# Edits to a minibinder for L-threonylcarbamoyladenylate synthase

Target, a bacterial L-threonylcarbamoyladenylate synthase or a domain of it: MVKIIPKNHPDAVKEACNVLYDDGIIVYPTDTIYGFGCNAKSEAAINKLNSLKKRKGPMSVLCPNIETALEWMNLPDLQKLASKKRLGGKNTVIVPVKDNIVSSIILGKNGTLGIRIPQNDFCANISKKYPNPITTTSVNQTGFDPHIDPTEINKEFKHNIDLLIDHGIINGKGSKIHLLEKGIWKVLRK

Starting minibinder, 64 residues: MEYTLDESIARIEEIANMPLEELRKDNGIGFPVYKDMTPEERREALLEQNPDVLAELERRRRAQ

The site centers on the target's C-terminal strands and their turn, from Lys176 to Lys190, with a neighboring helix that carries Leu78, Lys85 and Arg86. It mixes basic side chains with nonpolar ones such as Ile184, Trp185 and Val187. All structures and binding outcomes here are computational estimates, and none has been measured.

Each variant is made from the working design, the best so far, and compared with it. Edited positions always belong to the binder.

## Along the target's turn and final strand

The first variant changes tyrosine 3 to arginine, arginine 11 to asparagine and isoleucine 12 to phenylalanine. Loop residue Tyr3 rests on target Lys182 and Gly183. In helix 1, Arg11 forms a salt bridge with target Glu181, and both it and Ile12 touch target Ile184. The predicted outcome is a greatly destabilized complex. No reliable pose emerges, perhaps because several contacts around the turn are disturbed at once.

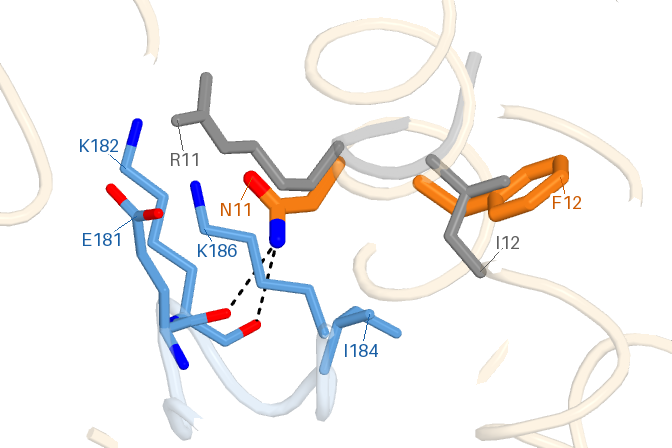
Arginine 11 to asparagine and isoleucine 12 to phenylalanine near target Glu181, Lys182, Ile184 and Lys186, with old side chains gray, new ones orange and target residues blue. In every panel, a dashed line is a polar contact in that particular model; the text goes by what most predictions agree on, which may be fewer bonds.

Isoleucine 15 to alanine shortens a helix 1 side chain that lies against target Lys186. This variant likely ranks below the working design as a binder. Ala15 has no lasting contact, and the Arg11 salt bridge and a hydrogen bond from binder Ser8 to the target Gly183 backbone also disappear. The larger side chain may help seat the helix.

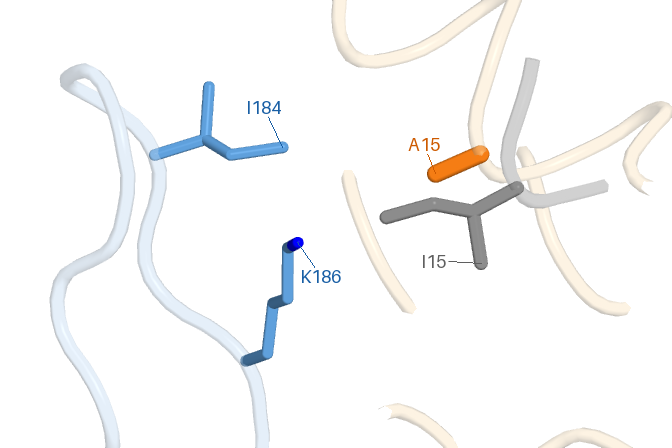
Isoleucine 15 to alanine, with target Ile184 and Lys186.

Next come isoleucine 12 to lysine, isoleucine 29 to threonine and valine 33 to leucine. Ile12 meets target Ile184, loop residue Ile29 grazes target Lys186 and Leu188, and Val33 in helix 3 lies along target Val187 through Lys190. This binder is predicted to bind far less well than the working design. Its placement is uncertain. Putting a charge against Ile184 could be costly, but the edits cannot be separated.

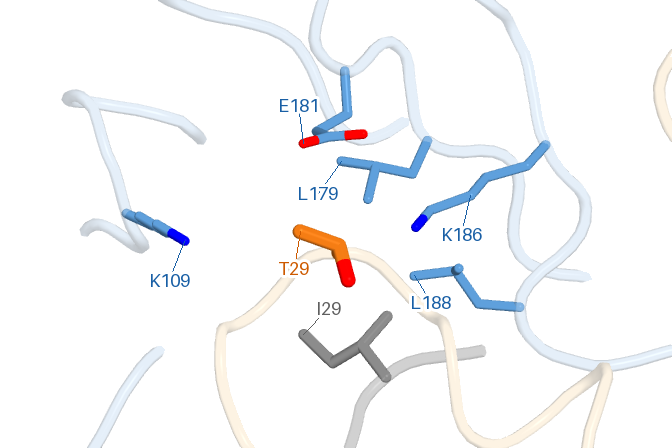
Isoleucine 29 to threonine in overlaid designs, with target Lys109, Leu179, Glu181, Lys186 and Leu188.

Arginine 11 to lysine alters the partner of target Glu181, while asparagine 50 to aspartate alters a helix 4 residue that touches target Ile184 and Trp185 and hydrogen-bonds to the Trp185 backbone. The modelled interaction is greatly weakened. No dependable pose results. Both edits look conservative, yet lysine has a shorter reach, and aspartate lacks the amide's ability to donate a hydrogen bond.

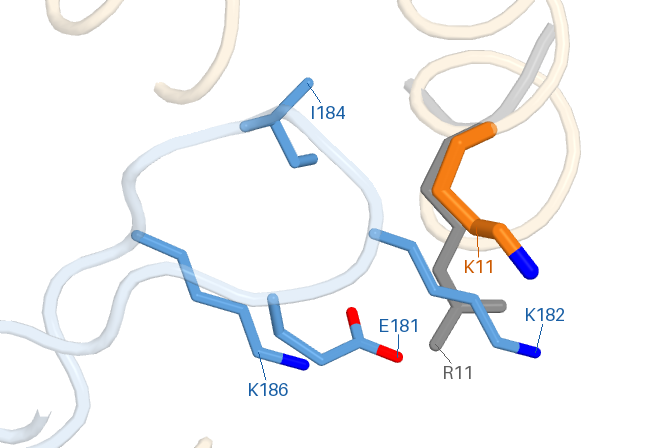
Arginine 11 to lysine in overlaid designs, with target Glu181, Lys182, Ile184 and Lys186.

Tyrosine 3 to glutamine is paired with asparagine 50 to lysine, replacing the ring on the target's turn and the amide at target Trp185. According to the model, these edits likely diminish binding severely. The binder finds no convincing placement, possibly because neither replacement reproduces the original fit.

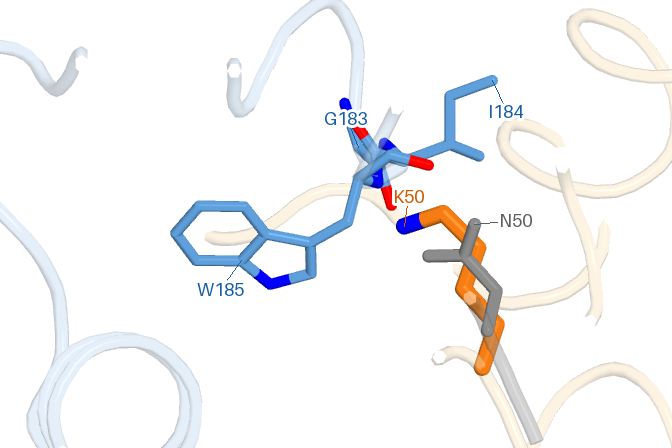
Asparagine 50 to lysine in overlaid designs, with target Gly183, Ile184 and Trp185.

## The binder's middle loop and helices

Glycine 30 to valine adds a branched side chain at a loop position that only brushes target Leu188. Predicted affinity is badly compromised. There is no trustworthy pose, and so faint a contact does not explain the loss. The loop may need a backbone shape or tight clearance that glycine allows.

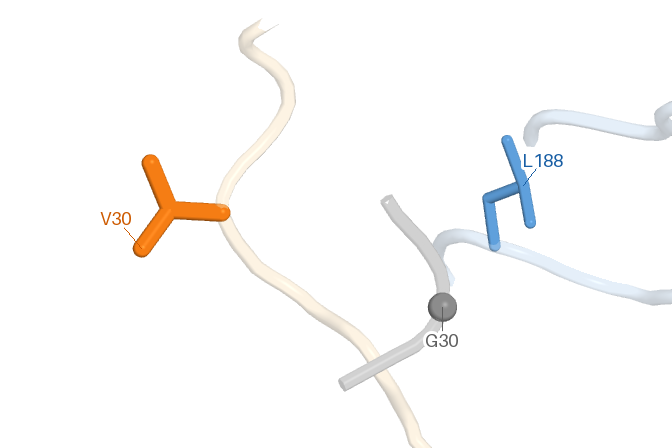
Glycine 30 to valine in overlaid designs, with target Leu188.

Tyrosine 3 to phenylalanine removes a hydroxyl beside target Lys182 and Gly183, and valine 33 to leucine enlarges the residue lying along the target's tail. The computed outcome is a much less stable complex. Again the pose is unresolved. Both variants containing Leu33 fare poorly, which suggests a snug fit, though neither tests it alone.

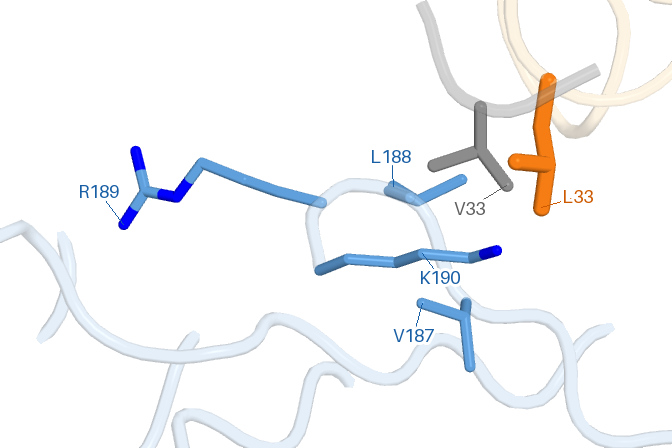
Valine 33 to leucine, with target Val187, Leu188, Arg189 and Lys190.

Isoleucine 29 to tyrosine comes with glutamine 49 to glutamate. Ile29 is only lightly engaged, while Gln49 in helix 4 touches target Trp185 and Val187 and hydrogen-bonds through its backbone to target Arg86. The variant likely ranks above the working design as a binder, and both edits carry forward. Tyr29 reaches target Pro58, Ile94, Gly108, Leu179 and Leu188 and hydrogen-bonds to target Thr112. Glu49 keeps the Arg86 and Val187 contacts. Either added burial or a negative charge near basic residues could account for the gain.

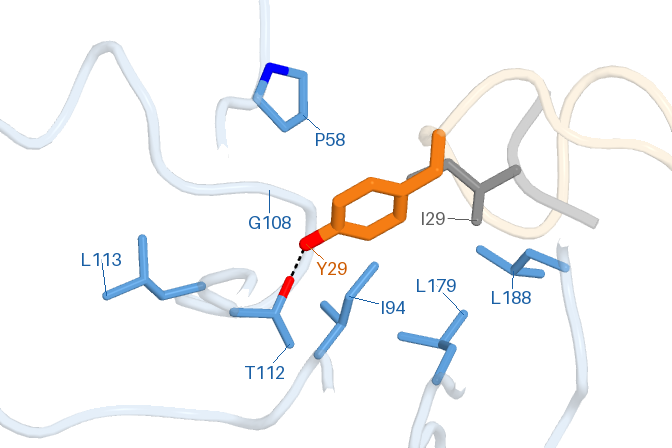
Isoleucine 29 to tyrosine in overlaid designs, with target Pro58, Ile94, Gly108, Thr112, Leu179 and Leu188.

Tyrosine 34 to lysine replaces a helix 3 residue that leans on target Lys186 and hydrogen-bonds to the target Val187 backbone. This binder is expected to underperform the working design. Lys34 makes no steady contact, and binder Ile15 leaves Lys186. A flexible positive side chain probably suits this basic strand less than the ring does.

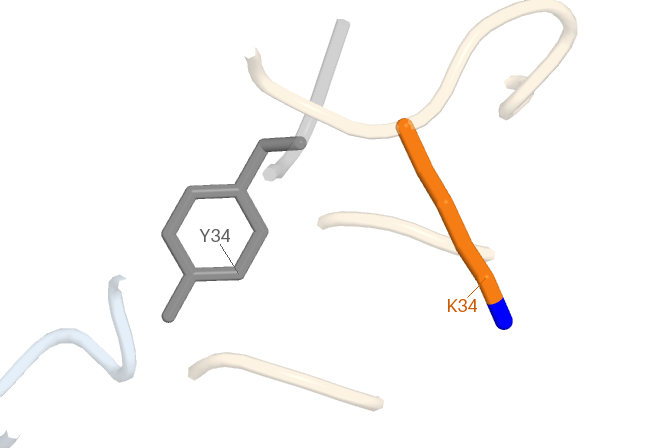
Tyrosine 34 to lysine in overlaid designs, with no target residue close enough to draw.

Tyrosine 29 to methionine removes the ring that reaches target Pro58, Ile94 and Thr112. The predicted interaction is roughly preserved, and the working design keeps Tyr29. The pose shifts, with Met29 touching target Lys109 and Glu181 and making a backbone hydrogen bond to target Lys186. Binder Ile15 loses its Lys186 contact and Tyr34 its hydrogen bond. The tyrosine's broad footprint therefore seems replaceable.

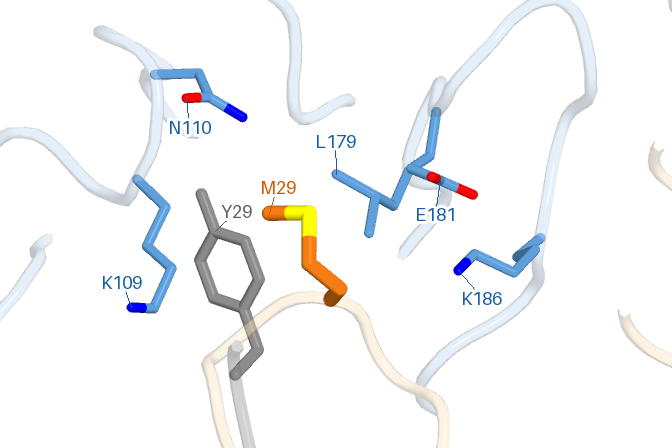
Tyrosine 29 to methionine in overlaid designs, with target Lys109, Asn110, Leu179, Glu181 and Lys186.

Another variant combines asparagine 27 to methionine, tyrosine 29 to glutamate and alanine 55 to glutamate. Asn27 in helix 2 skims target Lys109, Leu179, Glu181 and Leu188, Tyr29 has the contacts described above, and Ala55 in helix 4 has no regular partner. The model suggests that these edits enhance binding, and all three join the working design. Met27 settles against target Lys186 as binder Ile15 and Tyr34 leave it. Binder Glu49 gains a hydrogen bond to target His178, while the Arg11 salt bridge lapses. Glu29 hardly touches the target and Glu55 stays clear, so any benefit from them may be longer-range attraction to the basic site.

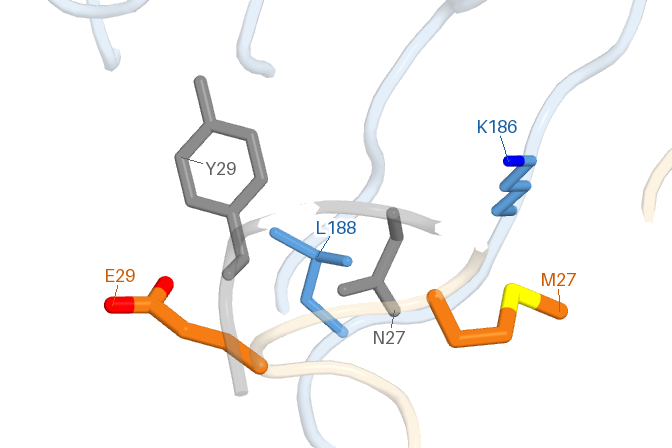
Tyrosine 29 to glutamate and asparagine 27 to methionine in overlaid designs, with target Lys186 and Leu188.

## Around the target's Arg86 and Lys186

Tyrosine 3 to tryptophan accompanies glutamate 49 to arginine. Tyr3 still sits on the turn, and Glu49 now forms salt bridges with target Arg86 and Lys176 besides its His178 bond. Computed affinity is sharply reduced. Trp3 keeps the turn contacts, but Arg49 loses all three of those polar interactions and sits near the like-charged Lys176. Charge reversal is the likelier cause, though it is not isolated. A restored Arg11 salt bridge and a new backbone bond between binder Met1 and target Asn74 do not compensate.

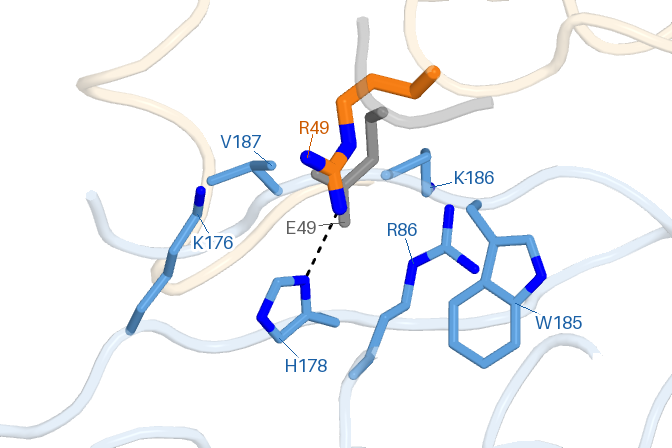
Glutamate 49 to arginine, with target Arg86, Lys176, His178, Trp185, Lys186 and Val187.

Methionine 27 to phenylalanine puts a ring in place of the chain lying on target Lys186. The predicted effect is to destabilize the complex. Phe27 still touches Lys186 and the Arg11 salt bridge returns, so the contacts leave the decline unexplained. Flexible methionine may simply fit more closely.

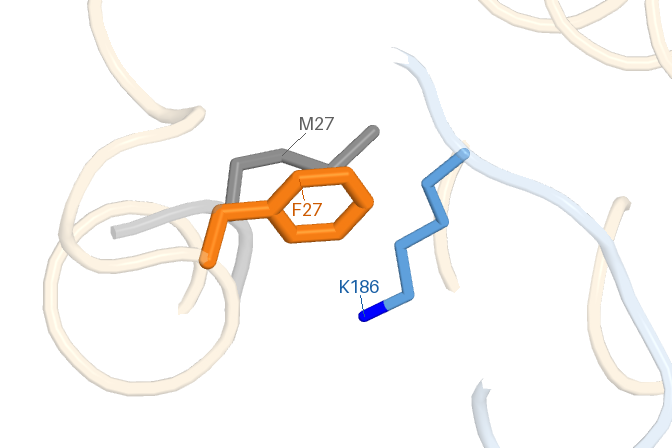
Methionine 27 to phenylalanine, with target Lys186.

Tyrosine 3 to valine, aspartate 26 to alanine and asparagine 50 to arginine are made together. Tyr3 and Asn50 hold their original contacts, and Asp26 in helix 2 pairs with target Lys186 while lying near the like-charged target Glu181. This variant likely ranks far below the working design as a binder. It has no credible pose. Lost packing, lost polar bonds and a more positive charge could all contribute.

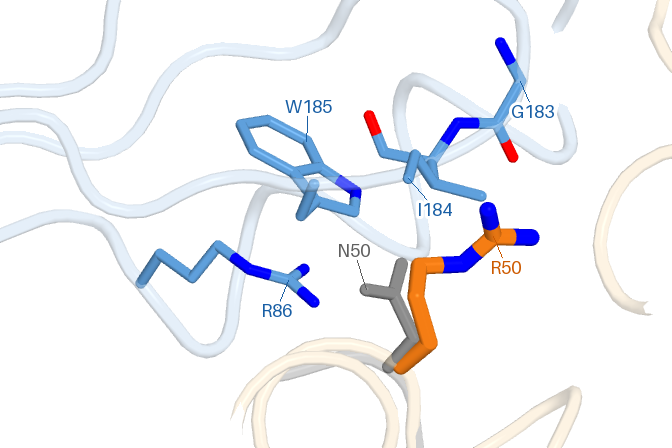
Asparagine 50 to arginine in overlaid designs, with target Arg86, Gly183, Ile184 and Trp185.

Proline 51 to arginine changes a helix 4 residue that rests against target Lys85. This binder is predicted to outperform the working design and takes its place. Arg51 itself has no persistent contact. Instead, binder Asp52 meets Lys85 and forms a salt bridge with target Arg86, and binder Val53 reaches target Leu78, although the Ser8 hydrogen bond is lost. Removing the rigid proline may let helix 4 settle against the target helix.

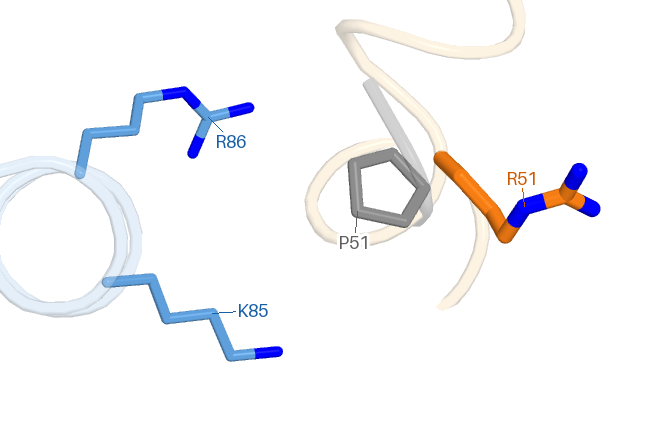
Proline 51 to arginine, with target Lys85 and Arg86.

Methionine 27 to serine and leucine 46 to alanine shrink the side chain on target Lys186 and a helix 4 residue just touching target Trp185. The modelled interaction is weakened. Ser27 only brushes target Leu188 and Ala46 has no stable contact, while binder Ile15 returns to Lys186. Lost nonpolar bulk at either position is a plausible cause.

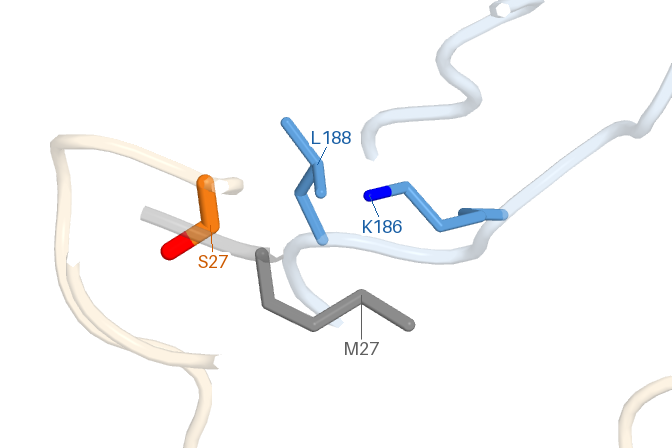
Methionine 27 to serine, with target Lys186 and Leu188.

## The whole interface

The best design overall carries Met27, Glu29, Glu49, Arg51 and Glu55. It is predicted to bind far better than the start, with a confidently modelled interface.

Final sequence: MEYTLDESIARIEEIANMPLEELRKDMGEGFPVYKDMTPEERREALLEENRDVLEELERRRRAQ

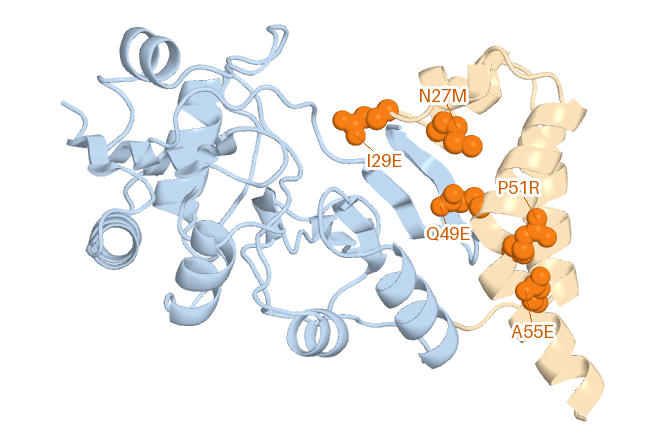
The final complex, with the target pale blue, the binder pale orange and side chains that differ from the start as orange spheres.

The predictions favor a binder that grips the backbone of the target's final strand and offers acids to the surrounding basic residues. Binder Asn50 and Tyr34 hydrogen-bond to target Trp185 and Val187. Binder Glu49 and Asp52 pair with target Arg86, Asp26 with target Lys186, and Arg11 with target Glu181.

The favored packing uses binder Tyr3 on the turn, Ile12 on target Ile184, flexible Met27 on target Lys186 and compact Val33 on target Val187. Binder Val53, Glu56, Leu57 and Arg60 gather around target Leu78. Position 29 accepts varied side chains, and position 51 does better with arginine than proline, apparently through its neighbors.

Single edits argue against valine at 30, alanine at 15, lysine at 34 and phenylalanine at 27. Combined edits suggest, less directly, avoiding positive charge at 49 and leaving Tyr3, Arg11, Ile12, Val33 and Asn50 as they are.